Client: A lone tyrosine sits among the arginines and lysines of this site on bacterial small ribosomal subunit protein bS20. What does a nanobody need to bind there?

The target is: MANIKSSEKDIRRSEKRRRRNQAIKSQVRTYIRKFRQAAATTADQEEKVRLYRMAQKAIDKAVSKGVLKPNTGSRYKSRLAALL

The starting nanobody is: QVQLVESGGGSVQAGGSLRLSCAASGNTFLIIAMGWFRQAPGKEREGVAALGTESGKTYYADSVKGRFTVSLDNAKNTVYLQMNSLKPEDTALYYCAASELDDPDTVFDPEEYDYWGQGTQVTVSA

Co-folded model of the target and the binder:
């Protein structure tokens, strides 16, 4: 008889990891959007720099966790820096 | 707050061509990737072609390589899908989608797309 408890544990662990990865990438989206909106609509340089740093942090975390490849993360940061 | 409107669908015989258009409006400065998905009756939505709006990189599903071409008119915020050598299996409802990220590893994952059009029907008869 197959070990149903082990299989159910593996399914739950896989789903938890998937949800964590999605949350990390969602955070990247959120801070990139906030910065790009600020860069397009505000003259307040302090707010733009603050949001830029938050986006950098989110991208770096995603790369560190393996959610984004390093080259992808670098490309995102370069795109944001061009809008400062 | 981005709106996508597809056009150009219709009926065509096998071997024919169609060009789909997708016009983006609203906060289009948020869009970094645009793509085409399709869904045949009883099937899951699948990626067809995609394009990074700043990188210019294009991506194609294996089933359409060599027959379909995705392109972008930046001035009009409009992406096109040129479909040549159409086959009956290309029959589907075609959706335009847009994303705030351009991740090559997930370019055909529908969950990676933030904005969606209502779809345009393409029907290819034998």
């Amino acid at each position: 008889m197959a070990n149903i408890k082990s299989s159910e544990k593996d399914i739950r662990r896989s789903e938890k990891r998937r949800r964590r990865n999605q949350a990390i990438k969602s955070q990247v989206r959120t801070y990139i959007r906030k910065f790009r909106q600020a860069a397009a609509t505000t003259a307040d340089q302090e707010e733009k720099v603050r949001l830029y740093r938050m986006a950098q942090k989110a991208i770096d975390k995603a790369v560190s966790k393996g959610v984004l490849k390093p080259n992808t993360g670098s490309r995102y940061k370069s795109r944001l820096a061009a809008l400062l | 707050q981005v709106q996508l409107v597809e056009s150009g669908g219709g009926s065509v015989q096998a071997g024919g061509s169609l060009r789909l258009s997708c016009a983006a409006s609203g906060n289009t400065f948020l869009i970094i990737a645009m793509g085409w998905f399709r869904q045949a009756p009883g099937k899951e939505r699948e990626g067809v072609a995609a394009l990074g709006t700043e990188s210019g990189k294009t991506y194609y599903a294996d089933s359409v390589k060599g027959r379909f071409t995705v392109s972008l008119d930046n001035a009009k915020n409009t992406v096109y899908l040129q479909m040549n050598s159409l086959k009956p299996e290309d029959t589907a409802l075609y959706y335009c989608a847009a994303s705030e990220l351009d991740d090559p590893d997930t370019v055909f994952d529908p969950e990676e797309y933030d904005y969606w059009g209502q779809g345009t029907q393409v029907t290819v008869s034998a």

Consultant: We can compare each mutant with the parent, the best design so far. The structures, like every gain, loss or neutral effect, are computational estimates rather than measurements.

Client: Should I worry about P104D?

Consultant: No, it is predicted to enhance binding, and it is kept. The CDR3 proline only grazes target Thr72 and Arg75, and aspartate finds no lasting partner. Contacts don't explain the gain, though negative charge may suit this basic target.

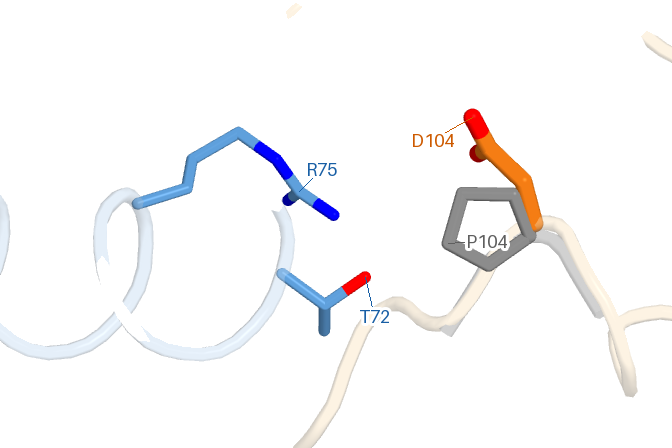
P104D near target Thr72 and Arg75, with the old side chain gray, the new one orange and target residues blue. Each close-up shows one of several predicted models, with close polar atoms joined by dashes; the description keeps to bonds found in a majority of the models.

Client: Is I32L with E111A beneficial, detrimental or neutral?

Consultant: Beneficial in the model, so both carry forward. In CDR1, leucine rests against target Arg36 and Arg79 as isoleucine does. CDR3 position 111 trades a hydrogen bond to target Gln22 for a faint touch on Arg29. Neither substitution can be credited alone.

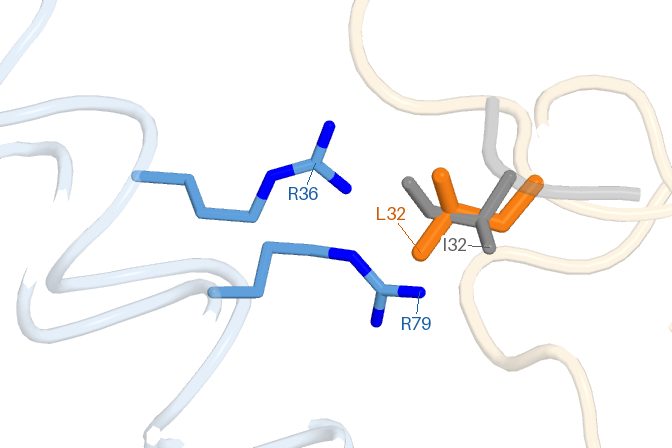
I32L beside target Arg36 and Arg79.

Client: Is binding diminished with E54A and E112D?

Consultant: Yes, predicted binding falls sharply, and the parent stays. Alanine removes CDR2's salt bridge to target Arg79. In CDR3, Asp112 still pairs with target Lys25 and Arg29 but loses a backbone hydrogen bond to the latter. Either loss could matter.

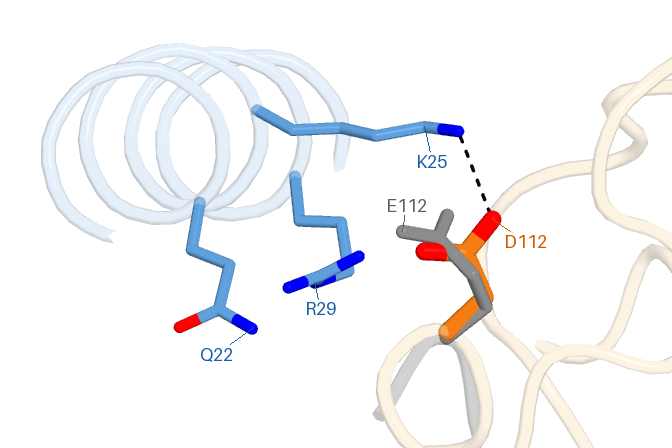
E112D with target Gln22, Lys25 and Arg29.

Client: Is D102M cause for concern?

Consultant: Yes, binding is predicted to worsen greatly. Asp102 in CDR3 forms salt bridges with target Arg75 and Arg79, and the mutant has no reliable bound arrangement. This parent probably depends on those charge pairs.

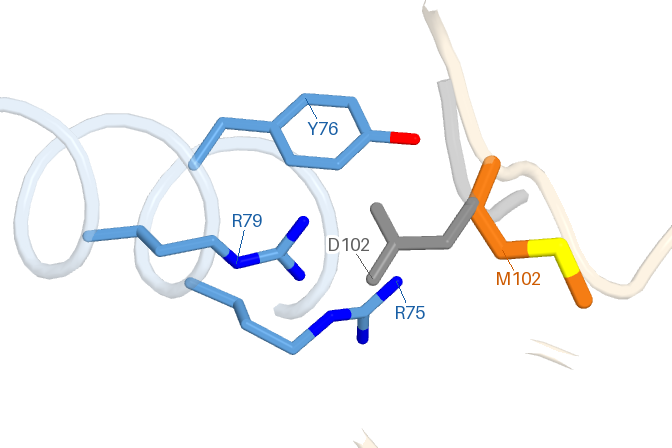
D102M with target Arg75, Tyr76 and Arg79.

Client: How would you label L32E?

Consultant: Strongly detrimental, as modelled. Leucine lies against target Arg36 and Arg79, where an acid looks sensible, yet this mutant cannot be placed with confidence. The contacts don't say why.

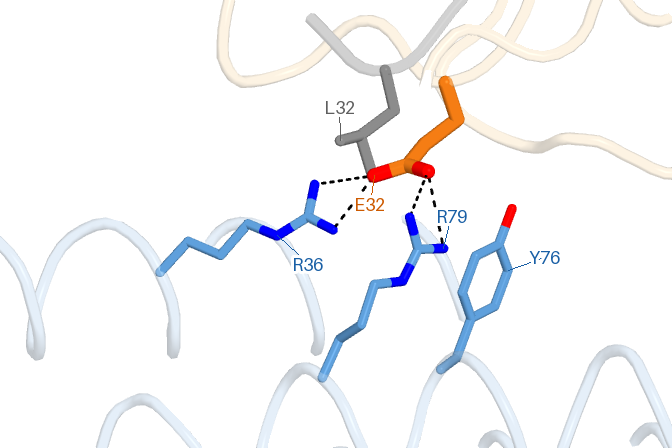
L32E with target Arg36, Tyr76 and Arg79.

Client: Do E100Q and E112D together weaken binding?

Consultant: Yes, the predicted loss is large. The parent's CDR3 pairs Glu100 with target Arg33, and Glu112 with target Lys25 and Arg29. With one acid neutralized and the other shortened, no dependable complex emerges.

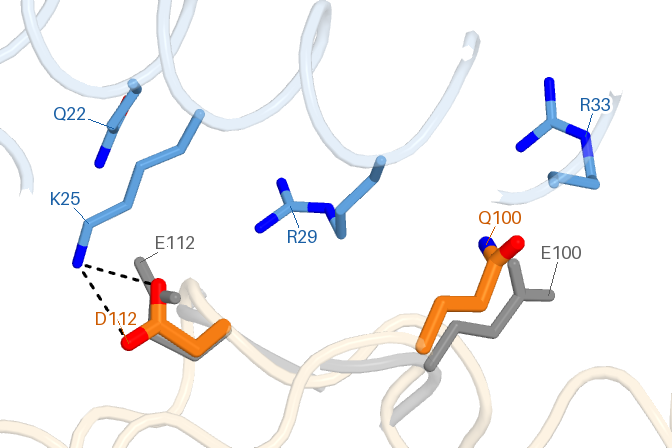
E112D and E100Q with target Gln22, Lys25, Arg29 and Arg33.

Client: Should I be wary of L32R with D109E?

Consultant: Yes, binding is expected to worsen. The new arginine loses leucine's contact with target Arg79 and sits close to Arg36, where like charges probably repel. Binder Phe29 also loses its backbone hydrogen bond to Arg36. CDR3 position 109 has no stable contact either way.

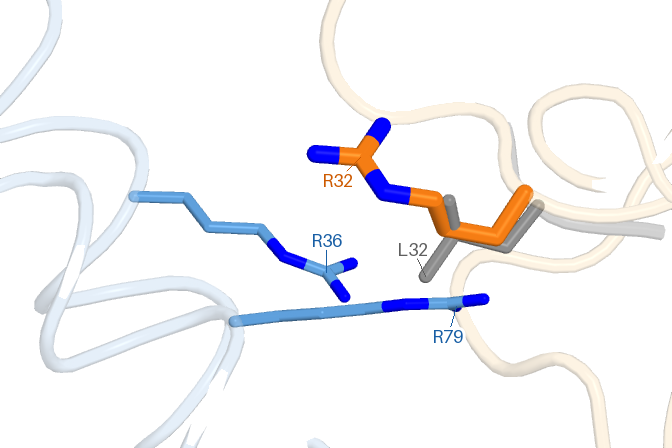
L32R beside target Arg36 and Arg79.

Client: Which label fits L30K with D105T?

Consultant: Detrimental, by a wide computed margin, with no trustworthy structure. In the parent, CDR1's Leu30 leans on target Arg33, and CDR3's Asp105 pairs with target Lys69. Adding a positive charge near arginines and removing an acid could each hurt.

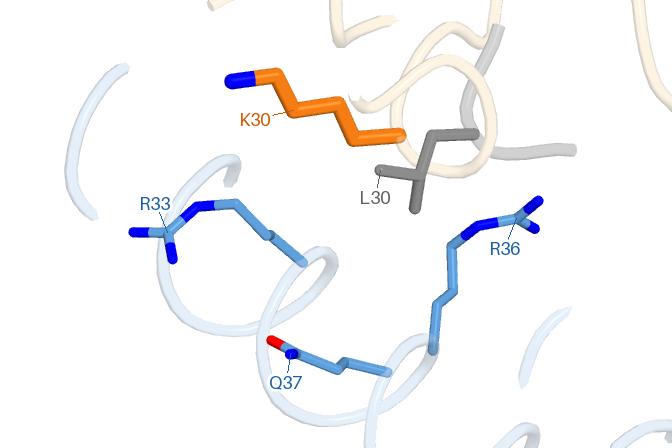
L30K with target Arg33, Arg36 and Gln37.

Client: Does S99D diminish binding?

Consultant: Yes, severely in the prediction. Ser99 in CDR3 just brushes target Arg29, and the aspartate mutant finds no convincing fit. So slight a contact explains little, but a nearby arginine is evidently no guarantee that an acid helps.

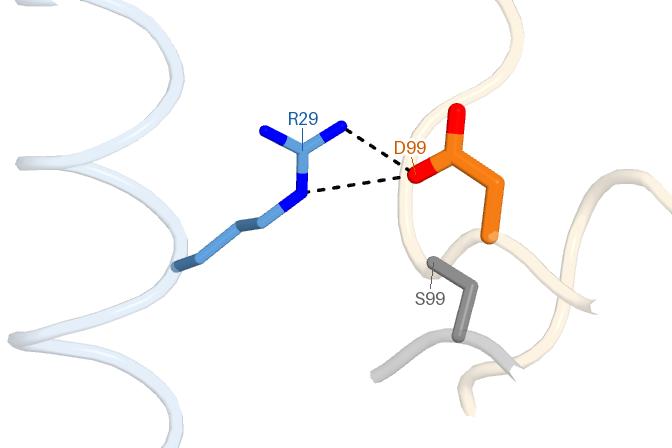
S99D near target Arg29.

Client: Should L32E with E100V worry me?

Consultant: No, predicted binding improves, and this becomes the parent. Binder Glu32 now forms salt bridges with target Arg36 and Arg79 and a hydrogen bond with Tyr76, that lone tyrosine. Position 100 gives up its bridge to target Arg33 and packs against Arg29. Binder Asp102 loses both salt bridges but gains a backbone hydrogen bond to Tyr76.

Since L32E alone fares badly, its value depends on position 100. Perhaps valine lets the loops settle where Glu32 can reach its partners.

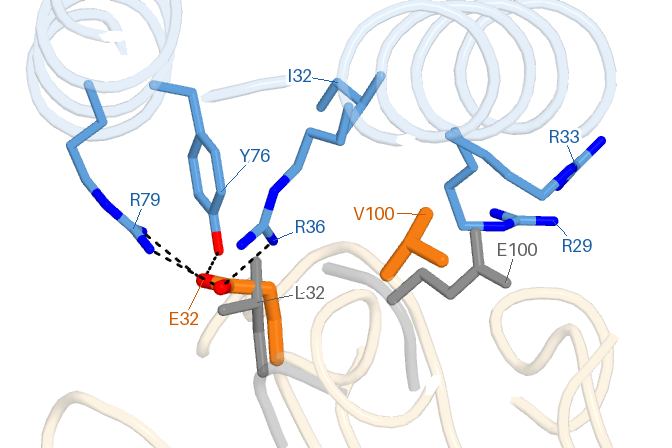
L32E and E100V with target Arg29, Ile32, Arg33, Arg36, Tyr76 and Arg79.

Client: Are E54Q, S99G, D105Q and D109N together beneficial, detrimental or neutral?

Consultant: Very detrimental, by prediction. Binder Gln54 reduces the salt bridge with target Arg79 to a hydrogen bond, and Gln105 lets go of target Lys69. Positions 99 and 109 lose only glancing contacts. Removing three acids plausibly costs attraction, though no substitution is isolated.

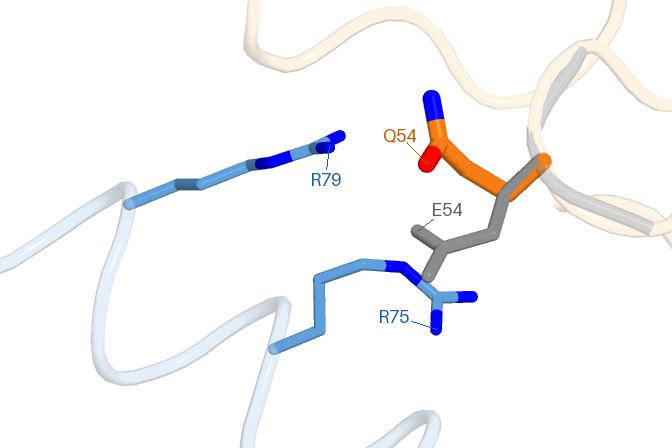
E54Q with target Arg75 and Arg79, the old binder laid onto the new pose.

Client: Is binding diminished by S55D, V100P, D102M and E112D?

Consultant: No, it is enhanced in the model, and all four carry forward. Asp55 in CDR2 has no steady partner, Pro100 stays against target Arg29, and Met102 keeps the backbone bond to target Tyr76. Asp112 retains the bridge to target Lys25 and the backbone bond to Arg29, while binder Glu54 gains a bridge to target Arg75.

D102M may be tolerable now because this parent's Asp102 has no salt bridges left to lose.

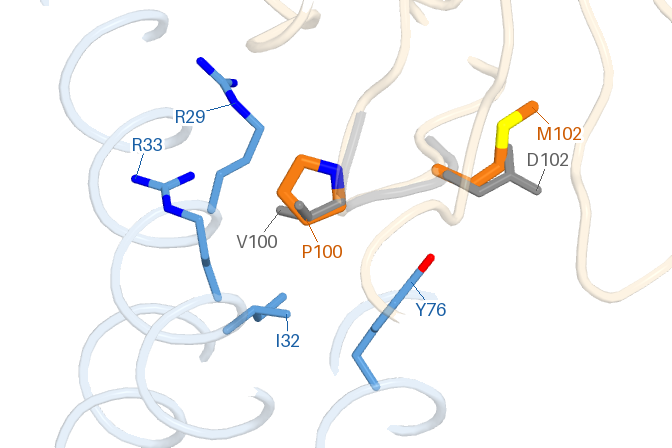
V100P and D102M with target Arg29, Ile32, Arg33 and Tyr76.

Client: Is there a risk in P100M with D105E?

Consultant: Yes, computed binding is far worse, and the mutant's placement is uncertain. Methionine replaces a compact, rigid ring against target Arg29, while glutamate lengthens the acid paired with target Lys69. Either might disturb CDR3's fit.

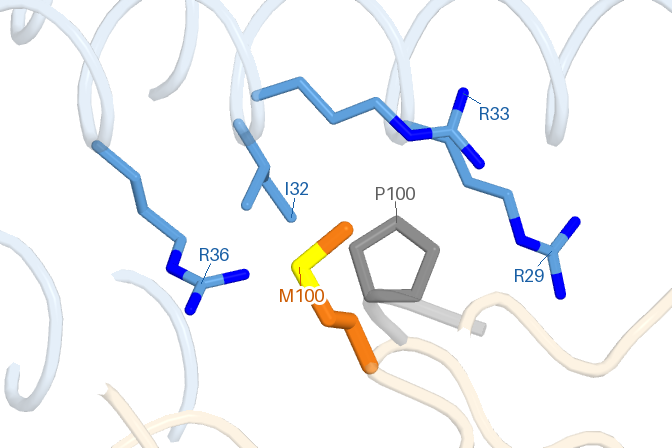
P100M with target Arg29, Ile32, Arg33 and Arg36.

Client: What is your label for L101Y?

Consultant: Detrimental, with a large predicted drop. Leu101 in CDR3 nestles among target Lys25, Arg29, Leu68 and Tyr76. Tyrosine loses Lys25 and reaches target Ile32, while binder Phe29 loses its backbone bond and Glu54 its bridge to target Arg75. The bulkier ring seems to shift the wider interface.

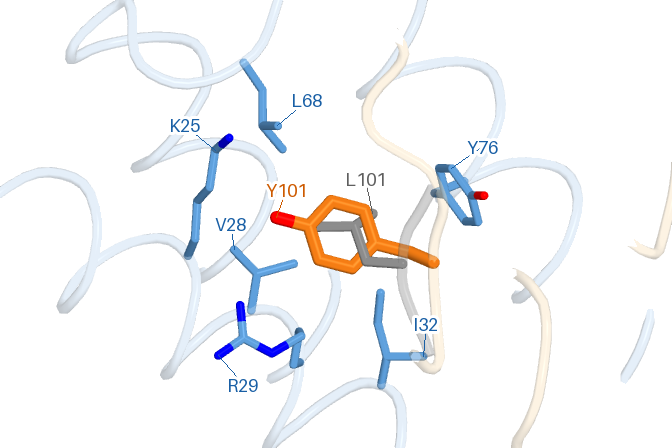
L101Y with target Lys25, Val28, Arg29, Ile32, Leu68 and Tyr76.

Client: Does binding decline with F29D, L30S, P100I and A111D?

Consultant: Yes, steeply, as computed. CDR1 loses Phe29's packing against target Arg36, Gln37 and Ala40, and Leu30's against target Arg33 and Gln37. Binder Ile100 touches more residues and Asp111 pairs with target Arg18, but these gains apparently cannot make up for the losses.

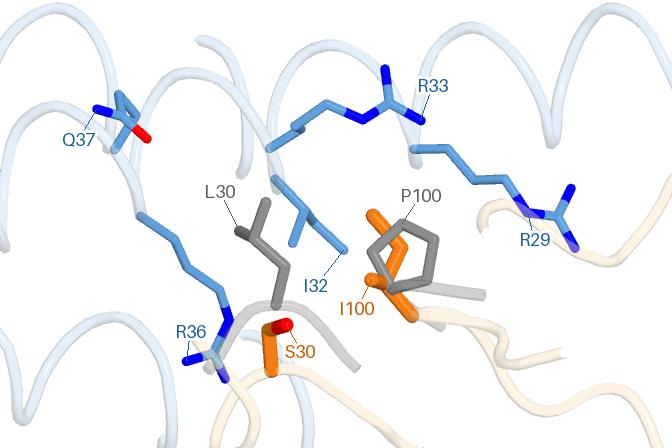
P100I and L30S with target Arg29, Ile32, Arg33, Arg36 and Gln37.

Client: Should I be uneasy about D112A?

Consultant: Yes, binding is predicted to be much weaker, with no credible complex. Alanine cannot replace Asp112's salt bridge to target Lys25, which suggests that this acid matters.

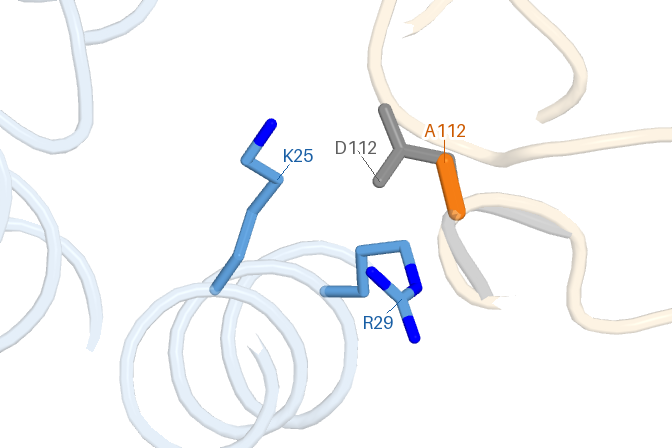
D112A with target Lys25 and Arg29, the mutant laid onto the earlier design's pose.

Client: Choose a label for F29Y, E32D, E54Q and M102L together.

Consultant: Neutral in the prediction, so the parent stays. Binder Tyr29 packs much like phenylalanine, Asp32 keeps glutamate's partners, and Leu102 preserves the backbone bond to target Tyr76. Gln54 forfeits two salt bridges, perhaps offset by new backbone bonds from binder Leu30 and Pro100 to target Arg36.

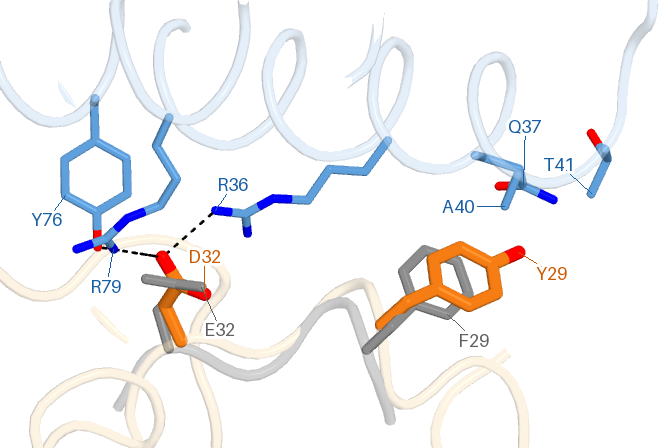
F29Y and E32D with target Arg36, Gln37, Ala40, Thr41, Tyr76 and Arg79.

Client: Is binding reduced with L30I, L101T, D103E and Y115N?

Consultant: Yes, modelled binding is greatly reduced. Of leucine's four target partners, Thr101 keeps only Tyr76. Binder Glu103 still pairs with target Lys25 but leaves Leu68, Ile30 stays against target Arg33, and CDR3 position 115 loses a marginal contact. Poorer packing at 101 is a plausible cause, though unproven.

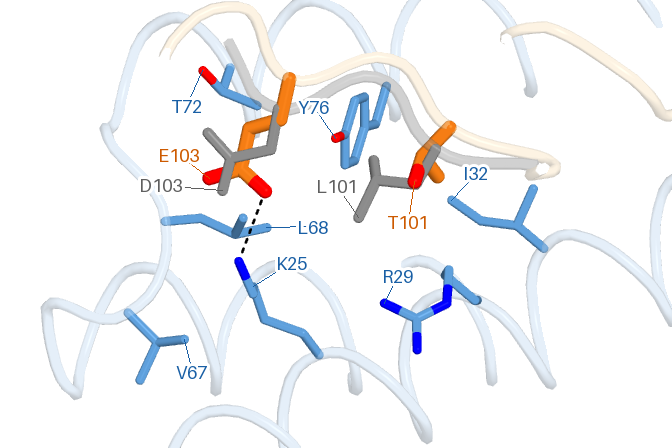
L101T and D103E with target Lys25, Arg29, Ile32, Val67, Leu68, Thr72 and Tyr76.

Client: Need I worry about A111S with D114A?

Consultant: Yes, a large loss of binding is predicted. Binder Ser111 keeps alanine's contacts and adds a hydrogen bond to target Gln22, but Ala114 in CDR3 gives up salt bridges to target Arg29 and Arg33. The missing acid is the likelier cause, although the two substitutions come together.

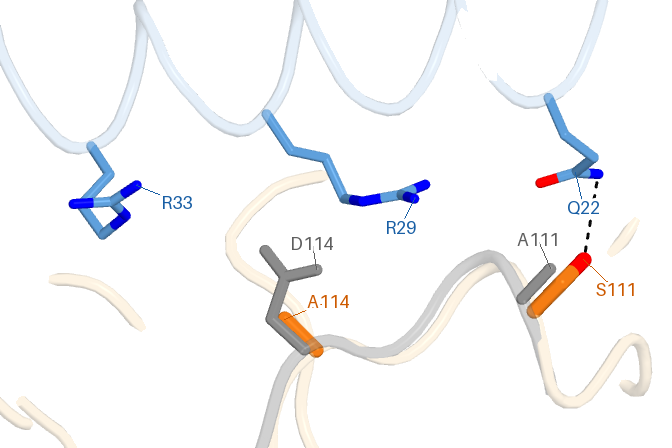
A111S and D114A with target Gln22, Arg29 and Arg33.

Client: Which design comes out best overall?

Consultant: The one carrying I32E, S55D, E100P, D102M, P104D, E111A and E112D relative to the start. Its predicted binding is far better, and its interface is modelled with confidence.

Its sequence is: QVQLVESGGGSVQAGGSLRLSCAASGNTFLIEAMGWFRQAPGKEREGVAALGTEDGKTYYADSVKGRFTVSLDNAKNTVYLQMNSLKPEDTALYYCAASPLMDDDTVFDPADYDYWGQGTQVTVSA

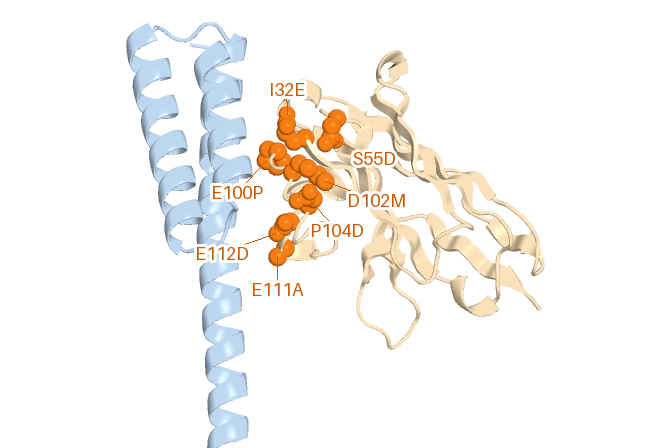
The final complex, with the target pale blue, the binder pale orange and side chains that differ from the start as orange spheres.

Client: So what does this target want from a binder?

Consultant: The predictions favor well-placed acids around a few nonpolar contacts. An acid at binder position 32 engages target Arg36, Tyr76 and Arg79, and is favored alongside a compact valine or proline at 100. In CDR3, Asp103 and Asp112 pair with target Lys25, Asp105 with target Lys69, and Asp114 with target Arg29 and Arg33. Binder Glu54 adds bridges to target Arg75 and Arg79, though one combination tolerates glutamine there.

For packing, they favor leucine at binder position 101, an aromatic ring at 29 and probably a nonpolar residue at 30. Position 102 accepts methionine or leucine once its contact runs through the backbone.

They disfavor positive charges facing the target's arginines, a much larger or smaller residue at 101, and stripping paired acids from CDR3. Adding acids indiscriminately is no answer either, since the same substitution can fare very differently depending on its neighbors.